# Fitting a helical minibinder to a hydrophobic patch with charged borders

A binder for this site has to cover exposed leucine, isoleucine, valine and methionine side chains while accommodating the glutamates and arginine beside them. Burying nonpolar surface is generally favorable, but burying a charge without a partner is costly. The target is distal membrane-arm assembly complex protein 2-like isoform X3, from Anura, and the design is a 67-residue minibinder. Every structure and every verdict on binding here comes from prediction, not measurement.

Target sequence: MAAPRLMQSVRALPAAGRGCLRSSSTISSSHPKQTVLKYLREKVSAAPTVRKWRQEIGFWVRKNKNELYLEMEGSHGKYAAAAHYTLKMGGGVRFHGHPEWFRPDRLGRYTWDFLRHKDVPIECVDLSGSVATYDGLSNIVKLRELRELNLSRCAYIDDWALSRLHVWKDSLEVLSLAGCLRVTERGLASLHHLRNLKHLDVSDLPAVSHKGLVMILMEEMLPACEIVGIDYTDGLYTEDQPASPEPVI

Starting binder: NKERIRRIIRKALSVAEEYDGDDEAELVDKIWEAVEDEVKNDDDDDDDDLLKIIIFIIRFVIRIISR

Folding the sequences together gives this model.
């Protein structure tokens, strides 16, 4: 009887007014913020699940950020559209022959200086930690010269998204999937097309089973590639392996 | 044991690379025929762990032809 109940210690206020809507008047005329606020208003009448609303707002924001930027492509070309998408996601791009990265500042702001390179191929794309999805990758698949792609910690990159990477079979040399929580061994099988891949980071992939066996499979599939992030002894036999005293260097 | 698993994987990949059909069941049969000799190199019994490993390998490899 002495166990504290978090539900009893939290006041049961109507969830609709608890902080999501305290300043609703400040975004009345912004296009995407107006749409989000209108959507929230429609859901407030059902009031029982703030957690469901957060999921739905998150989905809508993610879908909006991952839209195809056809107008930008038409006006300024495919490299500008890809750079715009990547920068909006908080990532970075690096152009052929130019050592500088174009990235947002720590406040997420970025200039349009990348338009100086609208005719220069993009060789590096960093989308790490972003909400990039299968659909959003449509903004970068035309980058035929892409050599480096960082998808580390992209929570919404899955096996379907990995099936799109074949477009870079002749160009991609460096790939990171570290911390992609939805990637399984089935998605890793689709990487066999990447004939020029020289470095692959597969650290922290919790949805991959039998990681030791998968590591061996990947090494035989991509024999010229340096693959990092998996201990050979992890998951080779069963999910419940005894602790091994043999660290892999 | 690790070298045995690598041999099995190489045989499975070789079969999948040479396969030009789209019948998944046929590919699975061809892979099994190519690797079954490695199972018979066991001393006495069907190794349940080795069979599970081979099934996993086959599932991984057949994804190659689906894309």
């Amino acid at each position: 009887m002495a166990a504290p109940r978090l539900m009893q210690s939290v006041r049961a206020l109507p969830a609709a007014g608890r902080g999501c809507l305290r300043s609703s008047s400040t975004i009345s005329s912004s296009h995407p913020k107006q749409t989000v606020l209108k959507y929230l208003r429609e859901k407030v009448s059902a009031a029982p699940t703030v957690r469901k609303w957060r999921q739905e707002i998150g989905f809508w924001v993610r879908k909006n950020k991952n839209e195809l930027y056809l107008e930008m492509e038409g006006s300024h070309g495919k490299y500008a559209a890809a750079a715009h998408y990547t920068l909006k996601m908080g990532g970075g791009v690096r152009f052929h022959g130019h050592p500088e990265w174009f990235r947002p500042d720590r406040l997420g702001r970025y200039t349009w200086d990348f338009l100086r390179h609208k005719d220069v191929p993009i060789e590096c794309v960093d989308l790490s930690g972003s909400v990039a999805t299968y659909d959003g990758l449509s903004n970068i698949v035309k980058l035929r010269e892409l050599r480096e792609l960082n998808l580390s910690r992209c929570a919404y990159i899955d096996d379907w998204a990995l099936s799109r990477l074949h477009v870079w079979k002749d160009s991609l040399e460096v790939l990171s999937l570290a911390g992609c929580l939805r990637v399984t061994e089935r998605g890793l099988a689709s990487l066999h097309h990447l004939r020029n891949l020289k470095h692959l980071d597969v650290s922290d992939l919790p949805a991959v089973s039998h990681k030791g066996l998968v590591m061996i499979l990947m090494e035989e599939m991509l024999p010229a590639c340096e693959i990092v992030g998996i201990d050979y002894t992890d998951g080779l036999y069963t999910e419940d392996q005894p602790a091994s005293p043999e660290p892999v260097i | 044991n690790k070298e045995r698993i690598r041999r099995i994987i190489r045989k499975a990949l070789s079969v999948a690379e040479e396969y030009d059909g789209d019948d998944e069941a046929e590919l699975v049969d061809k892979i099994w025929e190519a690797v079954e000799d490695e199972v018979k190199n066991d001393d006495d019994d069907d190794d349940d762990d080795l069979l599970k490993i081979i099934i996993f390998i086959i599932r991984f490899v057949i994804r190659i032809i689906s894309r």

Residues numbered up to 67 below belong to the binder, and higher numbers to the target. On the binder's helix 1, R6 forms salt bridges with E219 and E220, R10 pairs with E220, and I9 rests against I216, L217 and E220. Helix 3 lays I53, F56, I57 and F60 across the patch around L213 and L217, followed by R63 near R186 and I64 against H192. Each variant is made from the best design so far.

## R10Y and I57V

R10Y with I57V yields a binder predicted to grip the target far less firmly than the starting design. Tyrosine cannot replace the salt bridge to E220, and valine is a carbon short of the isoleucine that touches L213 and L217. No reliable binding pose emerges, and either mutation could be responsible.

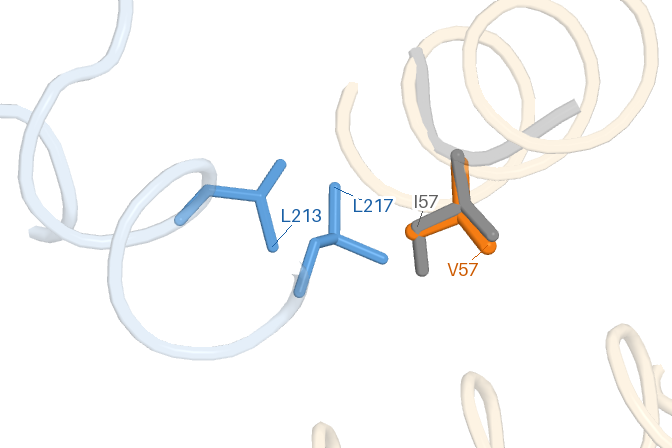
Binder mutation I57V beside target L213 and L217, with the old side chain gray, the new one orange and target residues blue. These views use one predicted model apiece and draw its polar contacts as dashes; some don't hold up in repeat predictions, and the text doesn't count them.

## R10N and I57L

With R10N and I57L installed, the binder is expected to prove far inferior, again without a dependable pose. Leucine preserves the size of I57 but branches differently, while asparagine removes the charge facing E220. Their effects cannot be separated, and the starting design stays.

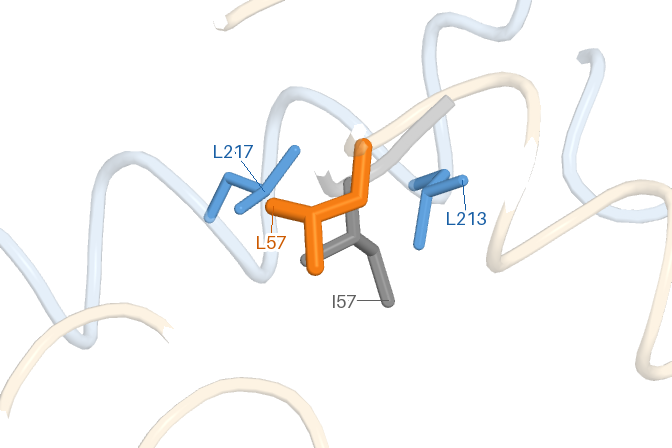
I57L near target L213 and L217, with the variant overlaid on the earlier design's pose.

## F60W and R63W

F60W and R63W together likely make a better binder. On helix 3, F60 touches E185, A189, L217 and M221. The larger tryptophan keeps these partners and also reaches L188, V214 and M218. R63 holds a positive charge near the target's R186, whereas W63 lies against E185, R186 and A189.

Fuller nonpolar burial and relief of charge repulsion are both plausible causes, although neither mutation is tested alone. Both are carried forward.

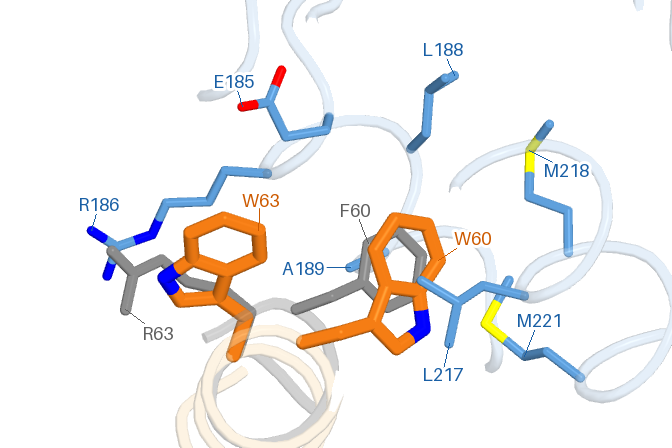
F60W and R63W among target E185, R186, L188, A189, L217, M218 and M221.

## I9Y

I9Y gives a binder predicted to hold on about as firmly as the best design so far. Tyrosine keeps L217 and E220 but gives up I216. Nearby, the binder's I5 picks up L213 and I216, while R10 and L13 stop packing against E220. Gains and losses seem to cancel, and I9 stays.

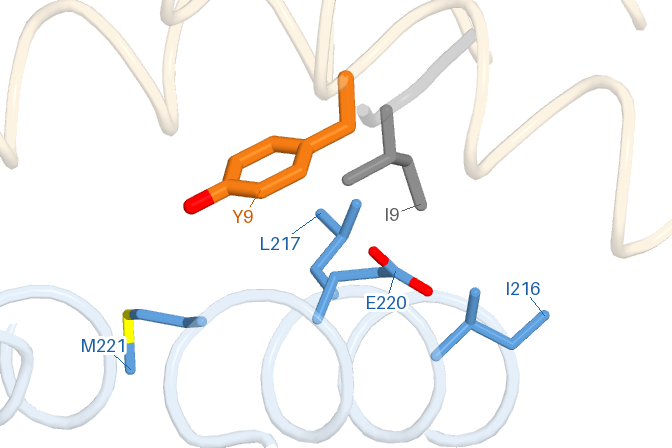
I9Y beside target I216, L217, E220 and M221.

## W60N

With W60N, the binder is computed to be far inferior. A small polar amide replaces the indole that spans the surface from L188 to M221, and the binder can no longer be placed with confidence. This single mutation suggests that position 60 is a nonpolar anchor.

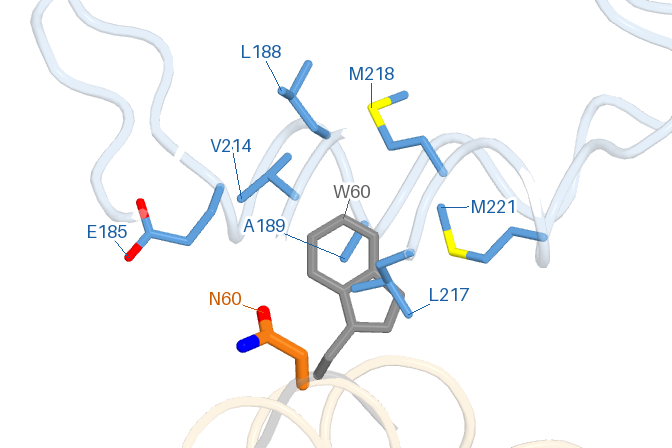
W60N with target E185, L188, A189, V214, L217, M218 and M221.

## R59G

R59G likely makes a much poorer binder. Neither residue touches the target consistently. Nearby, W63 loses A189 and gains a hydrogen bond to the backbone of R186, and I64 loses M221. These shifts do not clearly explain so large a drop. Glycine may destabilize helix 3 right beside W60, since its flexible backbone favors unfolding.

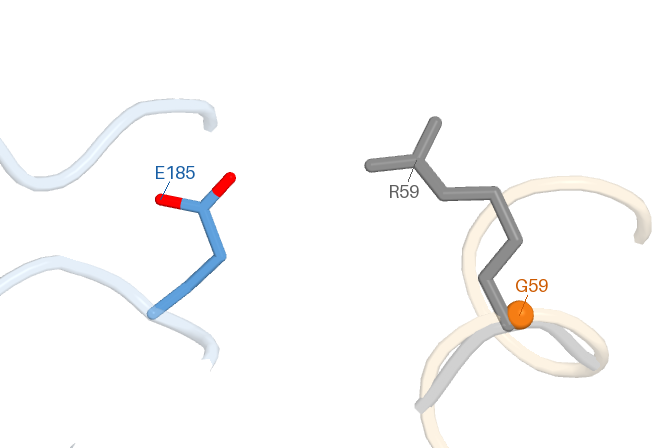
R59G near target E185.

## R10H and W60L

R10H with W60L produces a far weaker predicted grip, and no trustworthy pose. Histidine is mostly neutral and a poor substitute for arginine opposite E220. Leucine is hydrophobic but cannot cover the area that tryptophan does. The result fits a need for bulk at position 60 without isolating it.

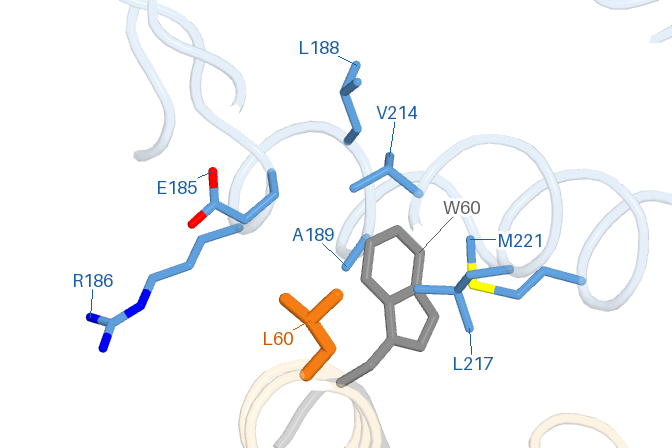
W60L among target E185, R186, L188, A189, V214, L217 and M221.

## I64V

With I64V in place, the binder is expected to prove roughly equivalent. The shorter valine still touches A189 and H192 but misses M221. A backbone hydrogen bond to H192 and a contact between the binder's R67 and S190 may compensate. The best design so far keeps I64.

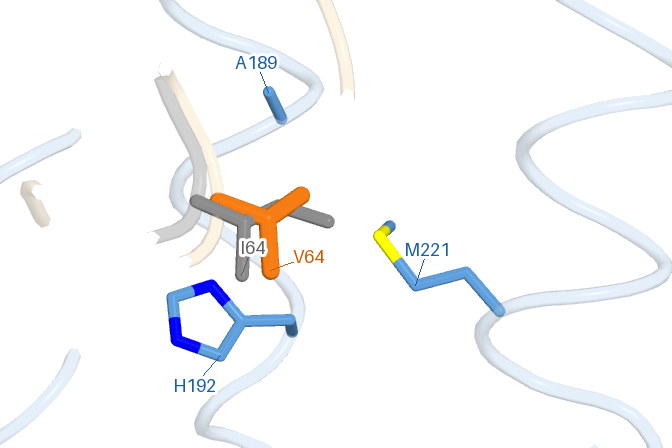
I64V beside target A189, H192 and M221.

## I9L and K52H

I9L and K52H likely give a poorer binder. L9 keeps L217 and E220 but loses I216, as does R6, while I5 gains L213 and I216. H52 on helix 3 touches Y237, where lysine has no steady partner. Because I9Y causes similar shifts without a predicted penalty, the contacts leave the cause unclear.

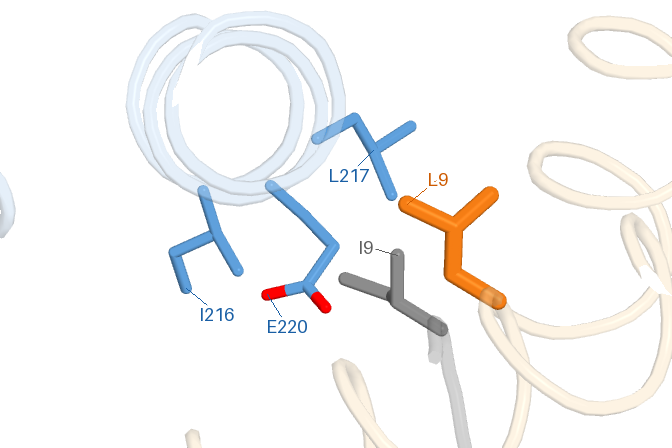
I9L beside target I216, L217 and E220.

## R10Y and F56L

R10Y with F56L yields a binder modelled to grip far less firmly, with no reliable pose. The F56 ring lies against E185, H210, L213, V214 and L217, a broad surface that leucine may underfill. The R10 salt bridge is removed too, so the blame cannot be assigned.

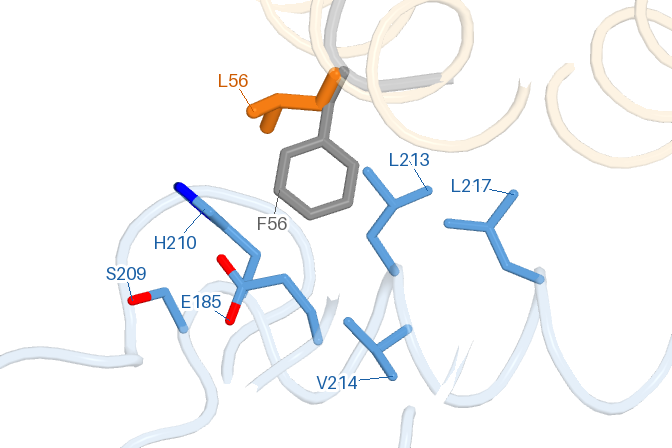
F56L with target E185, S209, H210, L213, V214 and L217.

## K2E

With K2E, predicted binding is about the same. At the start of helix 1, lysine leans on the target's loop residues Y232 and L236, whereas glutamate hydrogen-bonds to Y232. Tolerance of a charge reversal suggests that this peripheral position does not need a positive charge. K2 is retained.

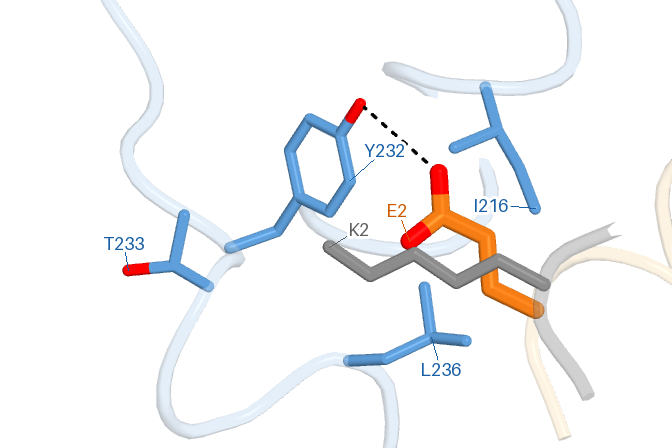
K2E near target I216, Y232, T233 and L236.

## I64F

I64F likely makes a far poorer binder. Phenylalanine keeps H192 and M221 but loses A189, and the neighboring W63 loses A189 as well. A rigid ring may fit badly here and disturb the end of helix 3, so added hydrophobic bulk need not improve packing.

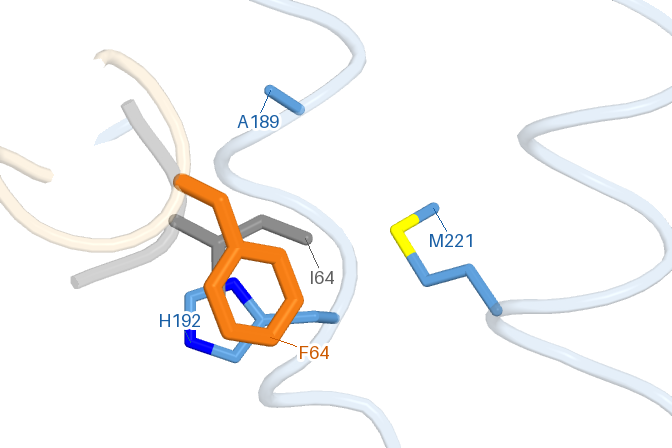
I64F beside target A189, H192 and M221.

## F56Y

F56Y loosens the predicted grip. The ring still meets H210, L213, V214 and L217, and a hydrogen bond replaces the packing against E185. That bond may not repay the cost of stripping water from the hydroxyl and carboxylate. F56 stays.

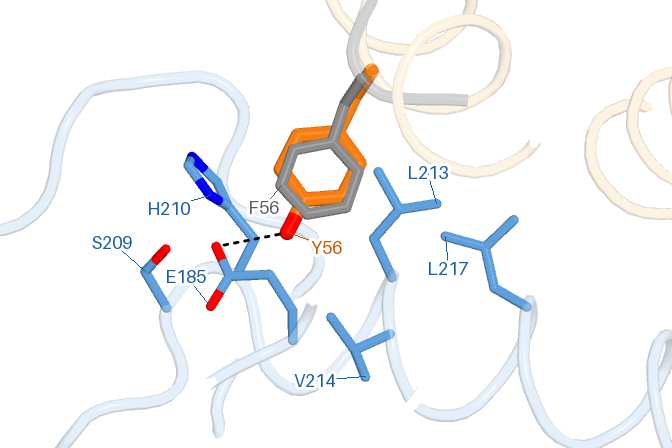
F56Y with target E185, S209, H210, L213, V214 and L217.

## N1Q and R6T

With N1Q and R6T installed, the binder is expected to prove inferior. Position 1 only grazes the target, at Y237 before and L236 after. T6 still touches E220, but loses I216 and the salt bridges to E219 and E220. R6T is the more plausible cause, though it is not tested alone.

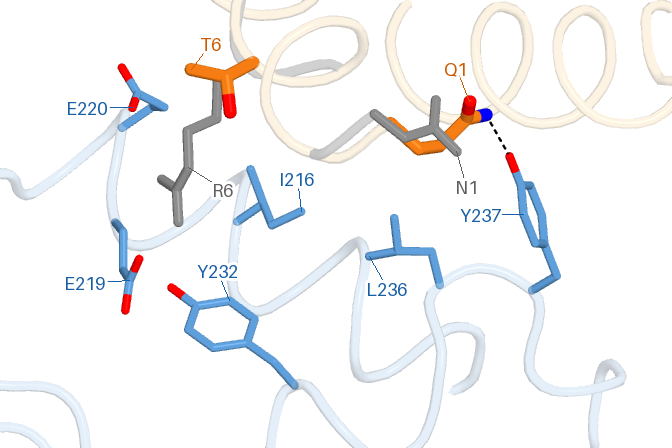
R6T and N1Q with target I216, E219, E220, Y232, L236 and Y237.

## I64M

I64M likely makes a better binder. Methionine meets the same A189, H192 and M221 as isoleucine, while the binder's terminal R67 gains contact with S190 and a hydrogen bond to the backbone of D159. A flexible, unbranched chain may settle into this space more easily than isoleucine, valine or a stiff ring, and methionine also favors helices. M64 joins W60 and W63 in the best design so far.

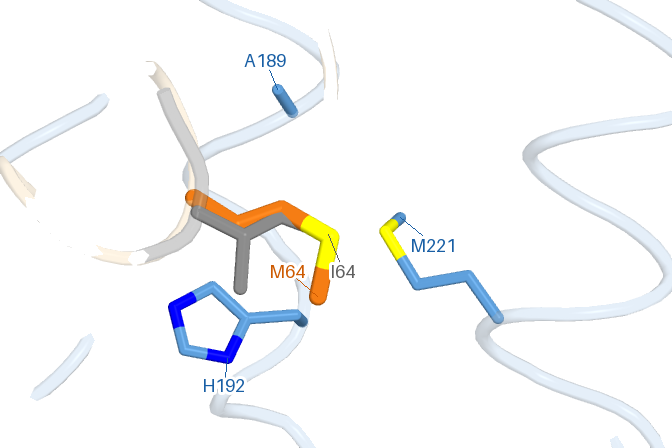
I64M beside target A189, H192 and M221.

## I57D and M64Q

I57D with M64Q gives a binder predicted to hold far less firmly, and its placement becomes uncertain. Aspartate puts a charge where I57 touches L217. Glutamine has roughly the reach of methionine but offers a polar amide to A189, H192 and M221. Either could be costly to bury.

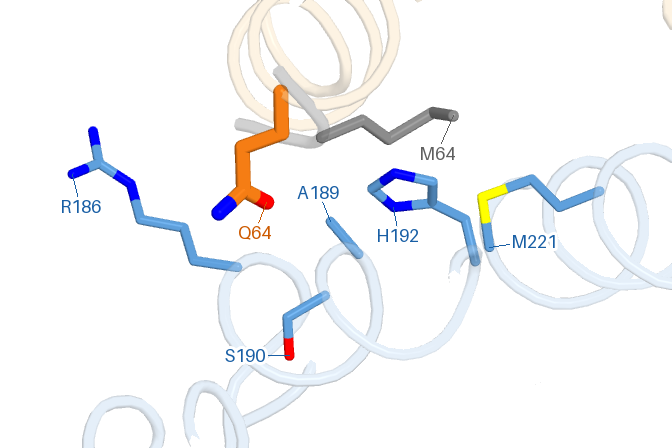
M64Q among target R186, A189, S190, H192 and M221.

## R10S and R67P

With R10S and R67P, the binder is computed to be inferior. Neither new residue keeps a steady contact: serine forfeits the E220 salt bridge, and proline gives up D159 and S190. These losses apparently outweigh any relief from removing the charge of R67 near R186. Neither mutation is kept.

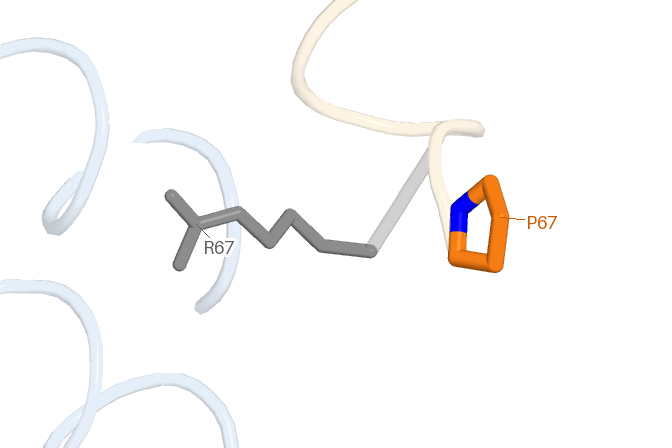
R67P, with the old binder overlaid on the new pose and no target residue near enough to draw.

## The resulting design

The best design overall carries F60W, R63W and I64M. It is predicted to bind far better than the start, with a confidently modelled interface.

Final binder: NKERIRRIIRKALSVAEEYDGDDEAELVDKIWEAVEDEVKNDDDDDDDDLLKIIIFIIRWVIWMISR

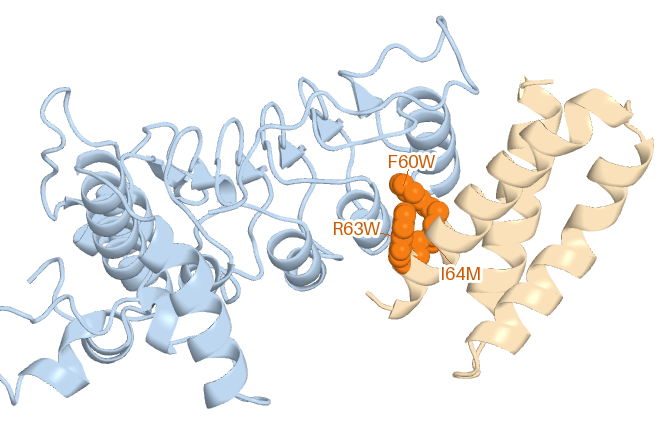
The whole final complex, with the target pale blue, the binder pale orange and side chains that differ from the start as orange spheres.

## What this target wants from a binder

The predictions favor a nonpolar face on helix 3: phenylalanine at 56 against L213, V214 and L217, tryptophan at 60 reaching L188 and M218, and flexible methionine at 64 beside H192. Tryptophan at 63, in place of a positive charge near R186, is favored together with W60.

They also favor keeping I57, along with R6 and R10 on helix 1 facing the acidic E219 and E220 border, although that evidence comes only from paired mutations. There is some latitude for glutamate at 2 and tyrosine at 9.

The predictions argue against a small polar residue at 60, an added hydroxyl at 56, phenylalanine at 64, and glycine at 59, where the helix may need support even though the side chain has no steady partner on the target.